Single substitutions in a minibinder against homoserine kinase

The target was homoserine kinase, with the sequence: MTVTDDQLARLLAPLGEVAAAGPLDGGMFASTYRVDLTDGRRCVVKVTSADTSRLLRYEHGILGTEEEVYRRAADRPDLLMPRVVHSDFSREVVDGDALVVSFLDGDVWNALPPLDDAATAQVRHDLGAFMARLHTVTGESFGYPAQASGLSAPTWPEAFGRMVEALLADAETWGVVLPADALRGALADHHDALAEVTVPALVHTDLWPGNLFLSPDASSALRLSGVIDTERSLWGDPLYELAGADQLGLGPVPPALLAGYRDAGGRLPVAEPWFASPVPGEIRPDGGAPDGRDVVGRARPGASTLGAGDVRLLLYRAYLSALLVTEVAPRDYQGEWVQGYRDTAAGNLRVLLDQLSR

The starting binder had the sequence: MSVEDRFRRAAEALERLRDSAESRARYLSYRAELLQIAADNPEELGLTPDEAFSKFAAPDSDDGFSLSIMEVIRRAREIVDELERRER

This is the structural model for those sequences.
Amino acid sequence: MTVTDDQLARLLAPLGEVAAAGPLDGGMFASTYRVDLTDGRRCVVKVTSADTSRLLRYEHGILGTEEEVYRRAADRPDLLMPRVVHSDFSREVVDGDALVVSFLDGDVWNALPPLDDAATAQVRHDLGAFMARLHTVTGESFGYPAQASGLSAPTWPEAFGRMVEALLADAETWGVVLPADALRGALADHHDALAEVTVPALVHTDLWPGNLFLSPDASSALRLSGVIDTERSLWGDPLYELAGADQLGLGPVPPALLAGYRDAGGRLPVAEPWFASPVPGEIRPDGGAPDGRDVVGRARPGASTLGAGDVRLLLYRAYLSALLVTEVAPRDYQGEWVQGYRDTAAGNLRVLLDQLSR
Amino acid sequence: MSVEDRFRRAAEALERLRDSAESRARYLSYRAELLQIAADNPEELGLTPDEAFSKFAAPDSDDGFSLSIMEVIRRAREIVDELERRER
């Protein structure tokens, strides 16, 4: 969908007159625009497509989720988020939902020149500290908050179970073959680990460098200064944040990130925050994906040898891998890269379910 | 197509993606492809198996977490530059 200059002016009319407008890169199902008002305010306008026929169940109503997260962060400047300036979910000006937020200064990390190792460690430390602050924001129920998705529940095992079943139903609708029995079995086998999550924390789920802004501090060191694209947020387990920040990764979590989390006063509910370390001397598992980044052939540990928090992270990485396999069809990804993407996500899912079964 | 050619094409695709600020899915796919080629074919890239694993799996500061697109490009460019020197 393309929003016209007239439609942008009408959307922004409650705020003032538009001085300049132009498109920004948007997501798959939304258009994004920079708009400068004559009073000097700089805004970003995000407009959803009215066509919801290709959305996975969790994707219904997510612009409303993004608005809710930004409004909850409005009195928390340490959460580094835009402010909501306006929203229009009436569908009267455009045939879609519209959200208007403040423009963030800084540069997107993913577009900056390479950082040296010390700068990278500092940004990862900042990110860990951000995660700890975000996870102090709590909700009243678990899962995705958008009513249209129907994926919330009073307990985390129930909410996460609904998320998995919705994904399996989506996979069936789109002709995507998933190891459904193995995934359901993993949930049943590890229900008690999921049940340890009793506080619905706010989880962003998508903290990759494309959603992170950096700005120089007083000594010119680059620091995390902005976080955007909160539409996929959920109320749940802080550990899901780690899976969401590295969606095709199976490797260890950075020491600098974990240090930032601890230095900000947070505690991860894991016994082995460095988990996925292979057991020394074991035979490397068969499969398509690398087995935990160890060239000496050590196998990834089975869930029976791990603490409950470590098991939960395996479950979240498995769910997310299944989601990535499933999304290919409804998003209609095209190009030579698509087979590799699907194969990597499917291979990761296989490795994780194998770990979860042992 | 040769292993070197496949690796070079993926690295170049990633560089073009950085310039366009394209989707996360395409970025993740090219990163995974570069890792897979390097892990499966280190000798064709002028690497030992340990070097191939270390360039794309091990963290710069011992972190194995998601690398920024620019860090992946830097690592891939080092390999491509060495391949080009050998071709001269």
């Amino acid at each position: 969908m393309t929003v016209t200059d007239d439609q942008l002016a009408r959307l922004l009319a409650p705020l003032g007159e538009v001085a300049a407008a132009g498109p920004l890169d948007g997501g798959m199902f939304a258009s994004t625009y920079r708009v400068d008002l004559t009073d000097g305010r700089r805004c970003v306008v995000k407009v959803t497509s009215a066509d919801t026929s290709r959305l996975l169940r969790y994707e219904h109503g997510i612009l409303g989720t993004e608005e809710e997260v930004y409004r909850r962060a409005a009195d928390r400047p340490d959460l580094l988020m835009p402010r909501v300036v306006h929203s229009d979910f009436s569908r009267e000006v455009v045939d879609g939902d519209a959200l208007v937020v403040s423009f963030l200064d800084g540069d997107v990390w993913n577009a900056l020149p390479p950082l040296d190792d010390a700068a990278t460690a500092q940004v990862r430390h900042d990110l860990g500290a951000f995660m700890a602050r975000l996870h102090t924001v709590t909700g009243e129920s678990f899962g995705y908050p958008a009513q249209a998705s129907g994926l919330s529940a009073p307990t985390w095992p129930e909410a996460f179970g609904r998320m998995v079943e919705a994904l399996l139903a989506d996979a069936e609708t789109w002709g995507v073959v998933l190891p459904a029995d193995a995934l359901r079995g993993a949930l049943a086998d590890h229900h008690d680990a999921l049940a340890e999550v009793t506080v619905p924390a706010l989880v962003h789920t998508d903290l990759w460098p494309g959603n992170l802004f950096l700005s120089p501090d007083a000594s010119s060191a680059l620091r995390l200064s902005g976080v955007i694209d909160t539409e996929r947020s959920l109320w749940g387990d802080p550990l899901y944040e780690l899976a969401g920040a590295d969606q095709l990764g199976l490797g260890p979590v950075p020491p600098a990130l974990l240090a930032g989390y601890r230095d900000a006063g947070g505690r991860l509910p894991v016994a082995e925050p460095w988990f996925a370390s292979p057991v020394p001397g074991e035979i490397r598992p068969d499969g398509g994906a690398p087995d935990g980044r160890d060239v000496v052939g050590r196998a990834r540990p089975g869930a029976s040898t791990l603490g409950a928090g470590d098991v939960r992270l395996l479950l979240y990485r498995a769910y997310l891998s299944a989601l990535l396999v499933t999304e290919v069809a409804p998003r209609d990804y095209q190009g030579e890269w698509v087979q590799g993407y699907r194969d990597t996500a499917a291979g990761n899912l296989r490795v994780l379910l194998d770990q979860l079964s042992r | 197509m040769s292993v070197e050619d496949r690796f070079r094409r993926a690295a170049e695709a990633l560089e073009r993606l950085r310039d366009s600020a394209e989707s996360r899915a395409r970025y993740l796919s090219y990163r995974a492809e570069l890792l897979q080629i390097a892990a499966d074919n280190p000798e064709e890239l002028g690497l030992t198996p340990d070097e191939a694993f270390s360039k794309f799996a091990a963290p710069d500061s011992d972190d194995g977490f998601s690398l920024s697109i620019m860090e992946v490009i830097r690592r891939a460019r080092e390999i491509v530059d060495e391949l080009e020197r050998r071709e001269r």

All structures and binding effects described here came from computation, not from measurement.

(1) Were the binder to take on S68L, the predicted result was essentially no change in binding from the starting sequence, the first incumbent. In a binder loop, S68 had rested against target W109 and P209, whereas leucine found no stable partner. The binder shifted: its Y27 reached target P209, its S29 lost a hydrogen bond to the backbone of target Y341, and its F65 left target A245 and D246. The rearrangement brought no evident benefit, and serine was retained.

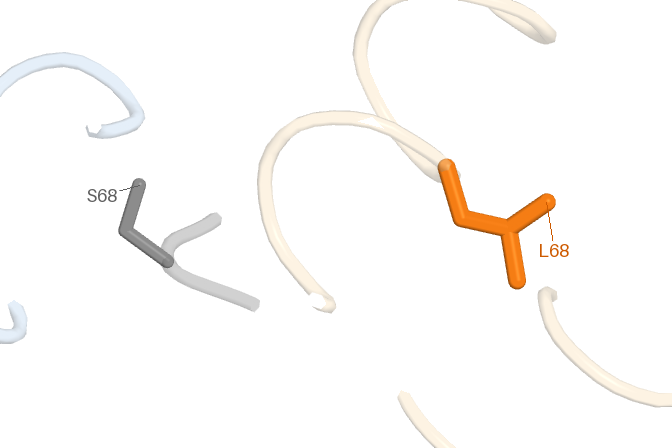
S68L, with the old binder overlaid on the new pose, the old side chain in gray and the new in orange; target residues, blue in other close-ups, are too distant to appear. Dashes in these pictures mark polar contacts in a single prediction; the text goes by what most predictions agree on, which may be fewer bonds.

(2) Once R26D was introduced, the modelled interaction with the target weakened. R26, in binder helix 2, had lain against target W337, but the aspartate variant could not be placed reliably. Arginine can spread its long side chain along an indole ring, which the short, negative aspartate probably could not do. The substitution was dropped.

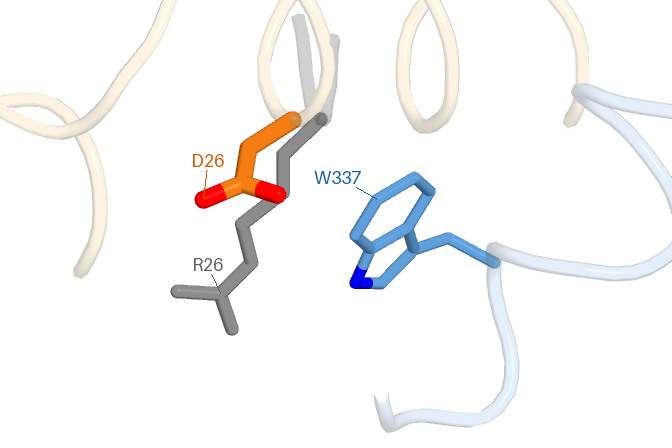
R26D in the binder, shown with target W337.

(3) Once R24I was made, the binder was expected to grip the target more loosely than the incumbent did. In helix 2, R24 had formed a salt bridge with target D206, a hydrogen bond to target Q247 and close contacts with target W208 and Q247, despite the nearby positive charge of target R331. The variant had no dependable binding geometry. Isoleucine can supply neither polar interaction, which plausibly explained the loss, and arginine stayed.

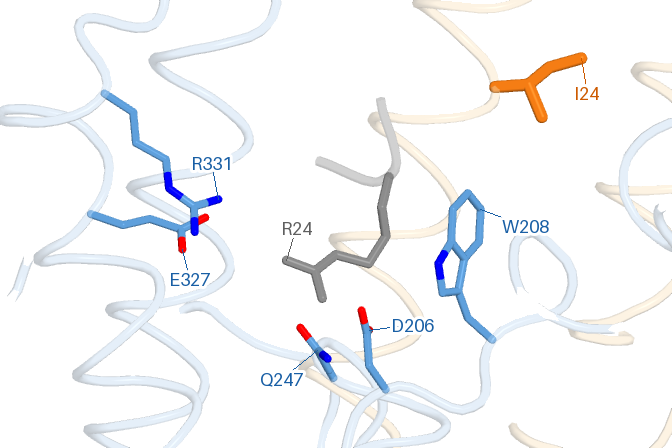
R24I, overlaid on the earlier design's pose, with target D206, W208, Q247, E327 and R331.

(4) Were the binder to carry F53Y, the computed result was about the same binding. F53, in helix 3, had made no consistent contact with the target. Tyrosine met V279 and P280 of the target, and binder S68 gained contact with target N110. These additions apparently contributed little, and the incumbent stood.

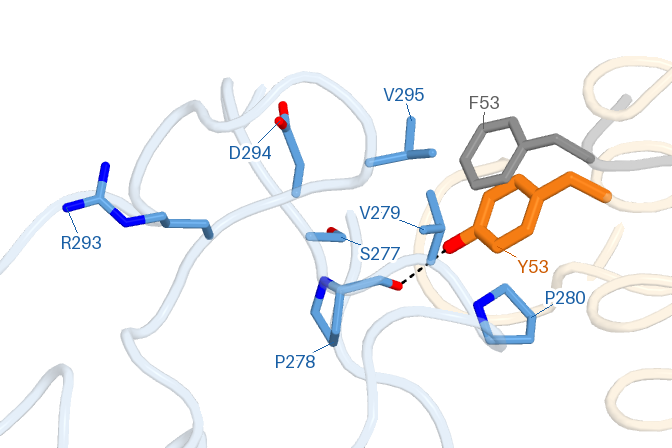
F53Y in the binder, with target S277 to P280 and R293 to V295.

(5) Once R31E was introduced, the predicted interaction weakened. R31, in binder helix 2, had formed a salt bridge with target D246, and the placement of the variant was uncertain. The charge reversal would have set one carboxylate near another, so repulsion was a likely contributor. The substitution was not kept.

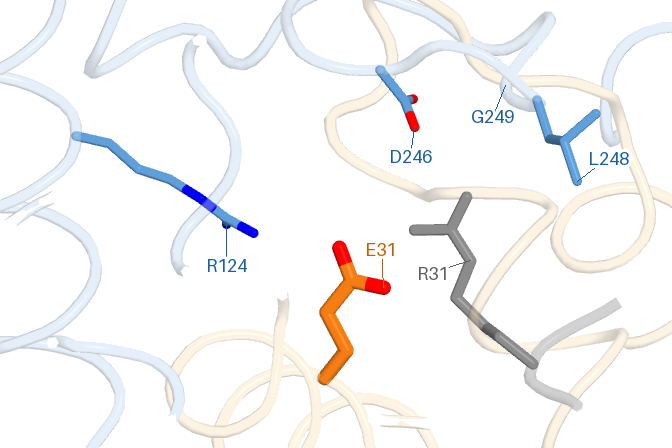
R31E, overlaid on the earlier design's pose, with target R124, D246, L248 and G249.

(6) With M70W made, the binder was predicted to hold the target more loosely than the incumbent did. M70, in helix 4, had fitted against L112 and P114 in a target loop. No reliable complex emerged with tryptophan, whose rigid rings may have been too large for a surface that suited flexible methionine. Methionine was retained.

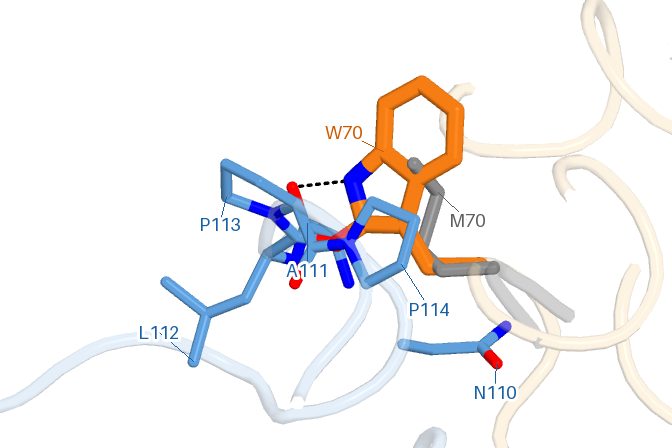
M70W in the binder, beside target N110 to P114.

(7) Were the binder to take on A21Y, the expected result was a loss of binding. A21, in a binder loop, had only grazed target D25, and the tyrosine variant could not be positioned with confidence. The site may have lacked room for an aromatic ring, although so faint a contact gave little evidence. The incumbent was unchanged.

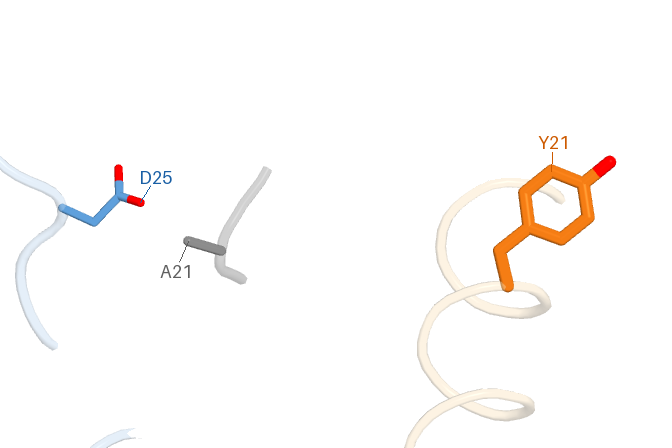
A21Y, overlaid on the earlier design's pose, with target D25.

(8) Once A21G was introduced, the computed interaction strengthened. Glycine, like alanine, merely brushed target D25, so the contacts did not explain the gain. Together with the tyrosine result, it suggested that this binder loop benefited from minimal bulk, or from backbone conformations that glycine adopts more easily. This design became the incumbent.

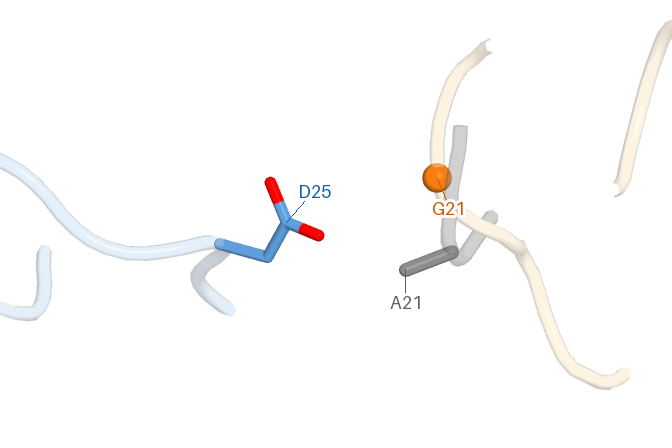
A21G in the binder, shown with target D25.

(9) Once S29G was added, the binder was predicted to grip the target far more tightly than the incumbent did. In helix 2, S29 had pressed against target W337 and Y341 and hydrogen-bonded to their backbone. Glycine only lightly touched those residues and target G340. Elsewhere, binder R24 gained packing against target Q247 and binder L28 against target Y341, while binder R31 lost its salt bridge to target D246. Glycine usually costs helix stability, but removing the side chain may have let neighboring residues seat better, outweighing the lost polar interactions. S29G was carried forward with A21G.

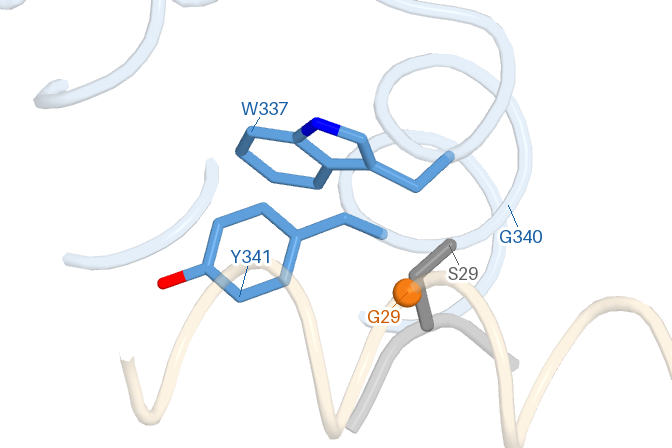
S29G in the binder, facing target W337, G340 and Y341.

(10) Were the binder to acquire R24P, the modelled result was a loss of binding. Proline kept the contact with target W208 but gave up the salt bridge to target D206 and both the hydrogen bond and the packing with target Q247, and the binder moved. Proline can also distort a helix, but the poorer outcome with isoleucine as well pointed to a need for arginine's reach and polar tip. R24 was retained.

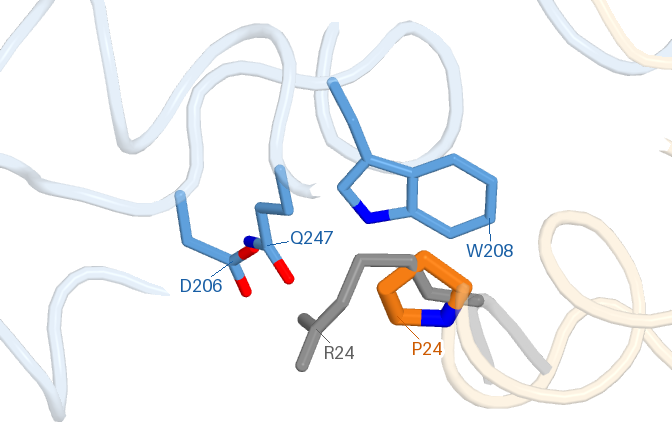
R24P in the binder, with target D206, W208 and Q247.

(11) Once F53Y was introduced, this time alongside both glycine substitutions, the predicted interaction persisted largely unaltered. In this incumbent, binder F53 lay against target P280. Tyrosine met target R284 instead, and binder D60 picked up target P278. As in design 4, the added hydroxyl changed the contacts without a clear advantage, and it was not adopted.

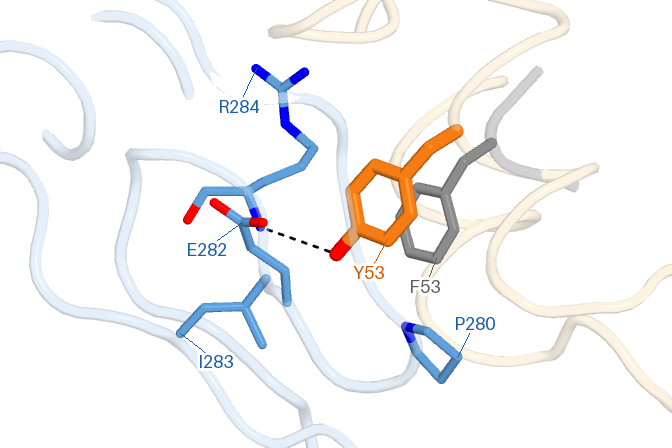
F53Y in the binder, with target P280, E282, I283 and R284.

(12) Once E33L was made, the binder was expected to hold the target more tightly than the incumbent did. E33, in helix 2, had been in marginal contact with target E336 and W337. Leucine packed against that glutamate, and binder F65 gained contact with target V253. The benefit may have come from removing a negative charge near another while offering a nonpolar surface to the glutamate's aliphatic stem. E33L joined A21G and S29G in the incumbent.

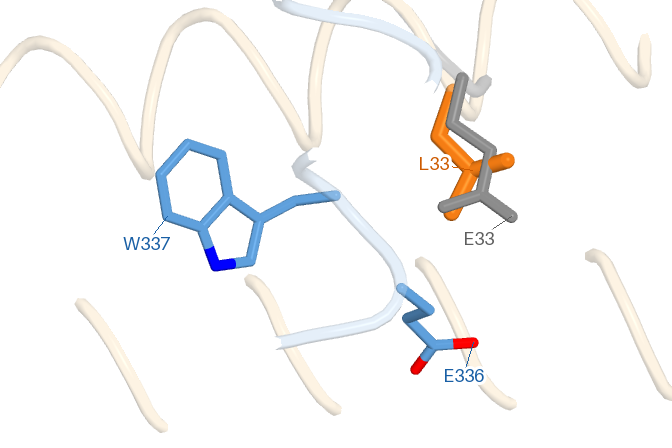
E33L in the binder, beside target E336 and W337.

(13) Were the binder to take on G64Y, the predicted result was a large loss of binding. G64, in a binder loop, had skimmed target A245 and D246. Tyrosine reached target L248, but binder D62 lost contact with target P252, and binder F65 with target L242 and V253. The ring probably disturbed a loop that depended on glycine's small size or flexibility, at the expense of the neighboring packing. Glycine was kept.

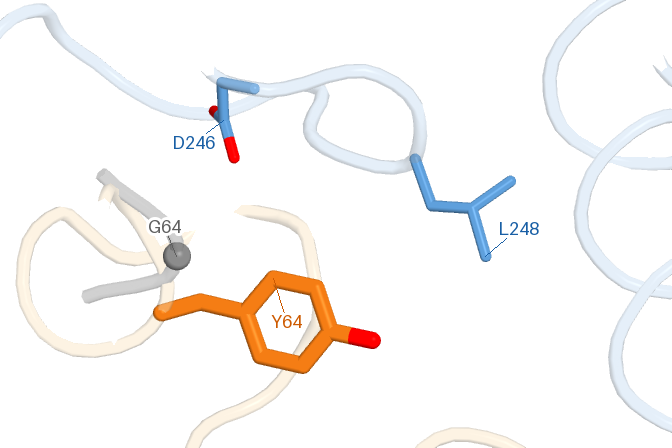
G64Y in the binder, with target D246 and L248.

(14) Once A32L was introduced, the modelled interaction weakened. A32, in binder helix 2, had sat against target G340, whereas leucine contacted target L248 and T344. Binder S66 gained a hydrogen bond to target R124 and binder M70 reached target A111, while binder S68 left target P209. These exchanges did not clearly explain the loss, although the larger side chain may have hindered close approach to the target helix. Alanine was retained.

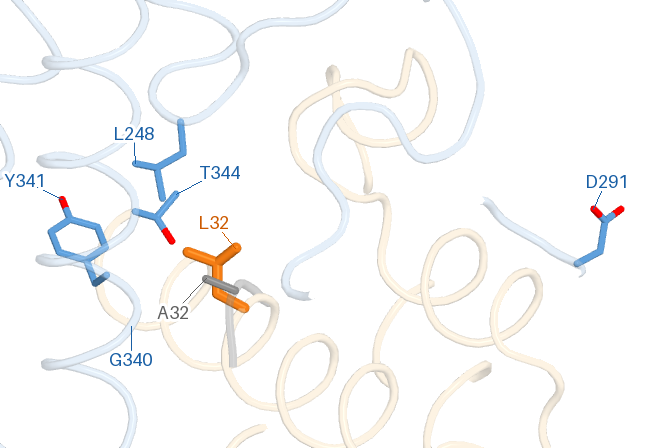
A32L in the binder, with target L248, D291, G340, Y341 and T344.

The best design overall was design 12, which combined A21G, S29G and E33L. It was predicted to bind far better than the starting binder, and its interface was modelled with confidence.

Its sequence was: MSVEDRFRRAAEALERLRDSGESRARYLGYRALLLQIAADNPEELGLTPDEAFSKFAAPDSDDGFSLSIMEVIRRAREIVDELERRER

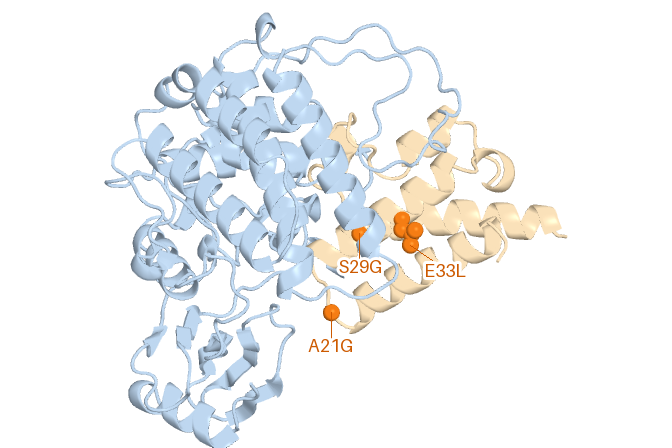
The whole final complex, with the target in pale blue, the binder in pale orange and the A21G, S29G and E33L sites as orange spheres.

The predictions favored an interface built around binder helix 2. Position 24 called for arginine, which engaged target D206, W208 and Q247. Binder R26 lay against target W337, with binder A25, Y27, L28 and Y30 also covering aromatic residues of the target. Facing the target helix around G340, small side chains were preferred: glycine over serine at binder position 29 and alanine over leucine at 32. Leucine did better than glutamate at binder position 33, beside target E336, and glycine was the best residue tried at binder loop position 21.

The modelled interface continued through a binder loop and helix 4. Binder F65, next to a glycine at 64, supplied a hydrophobic ring to target L242, A245, V253 and P254, and methionine at binder position 70 suited target L112 and P114. The substitutions tried at binder positions 53 and 68 made little difference. In the binder, the predictions disfavored replacing R24, placing acidic residues at 26 or 31 (although the R31 salt bridge itself appeared dispensable), and adding bulk at 21, 32, 64 or 70.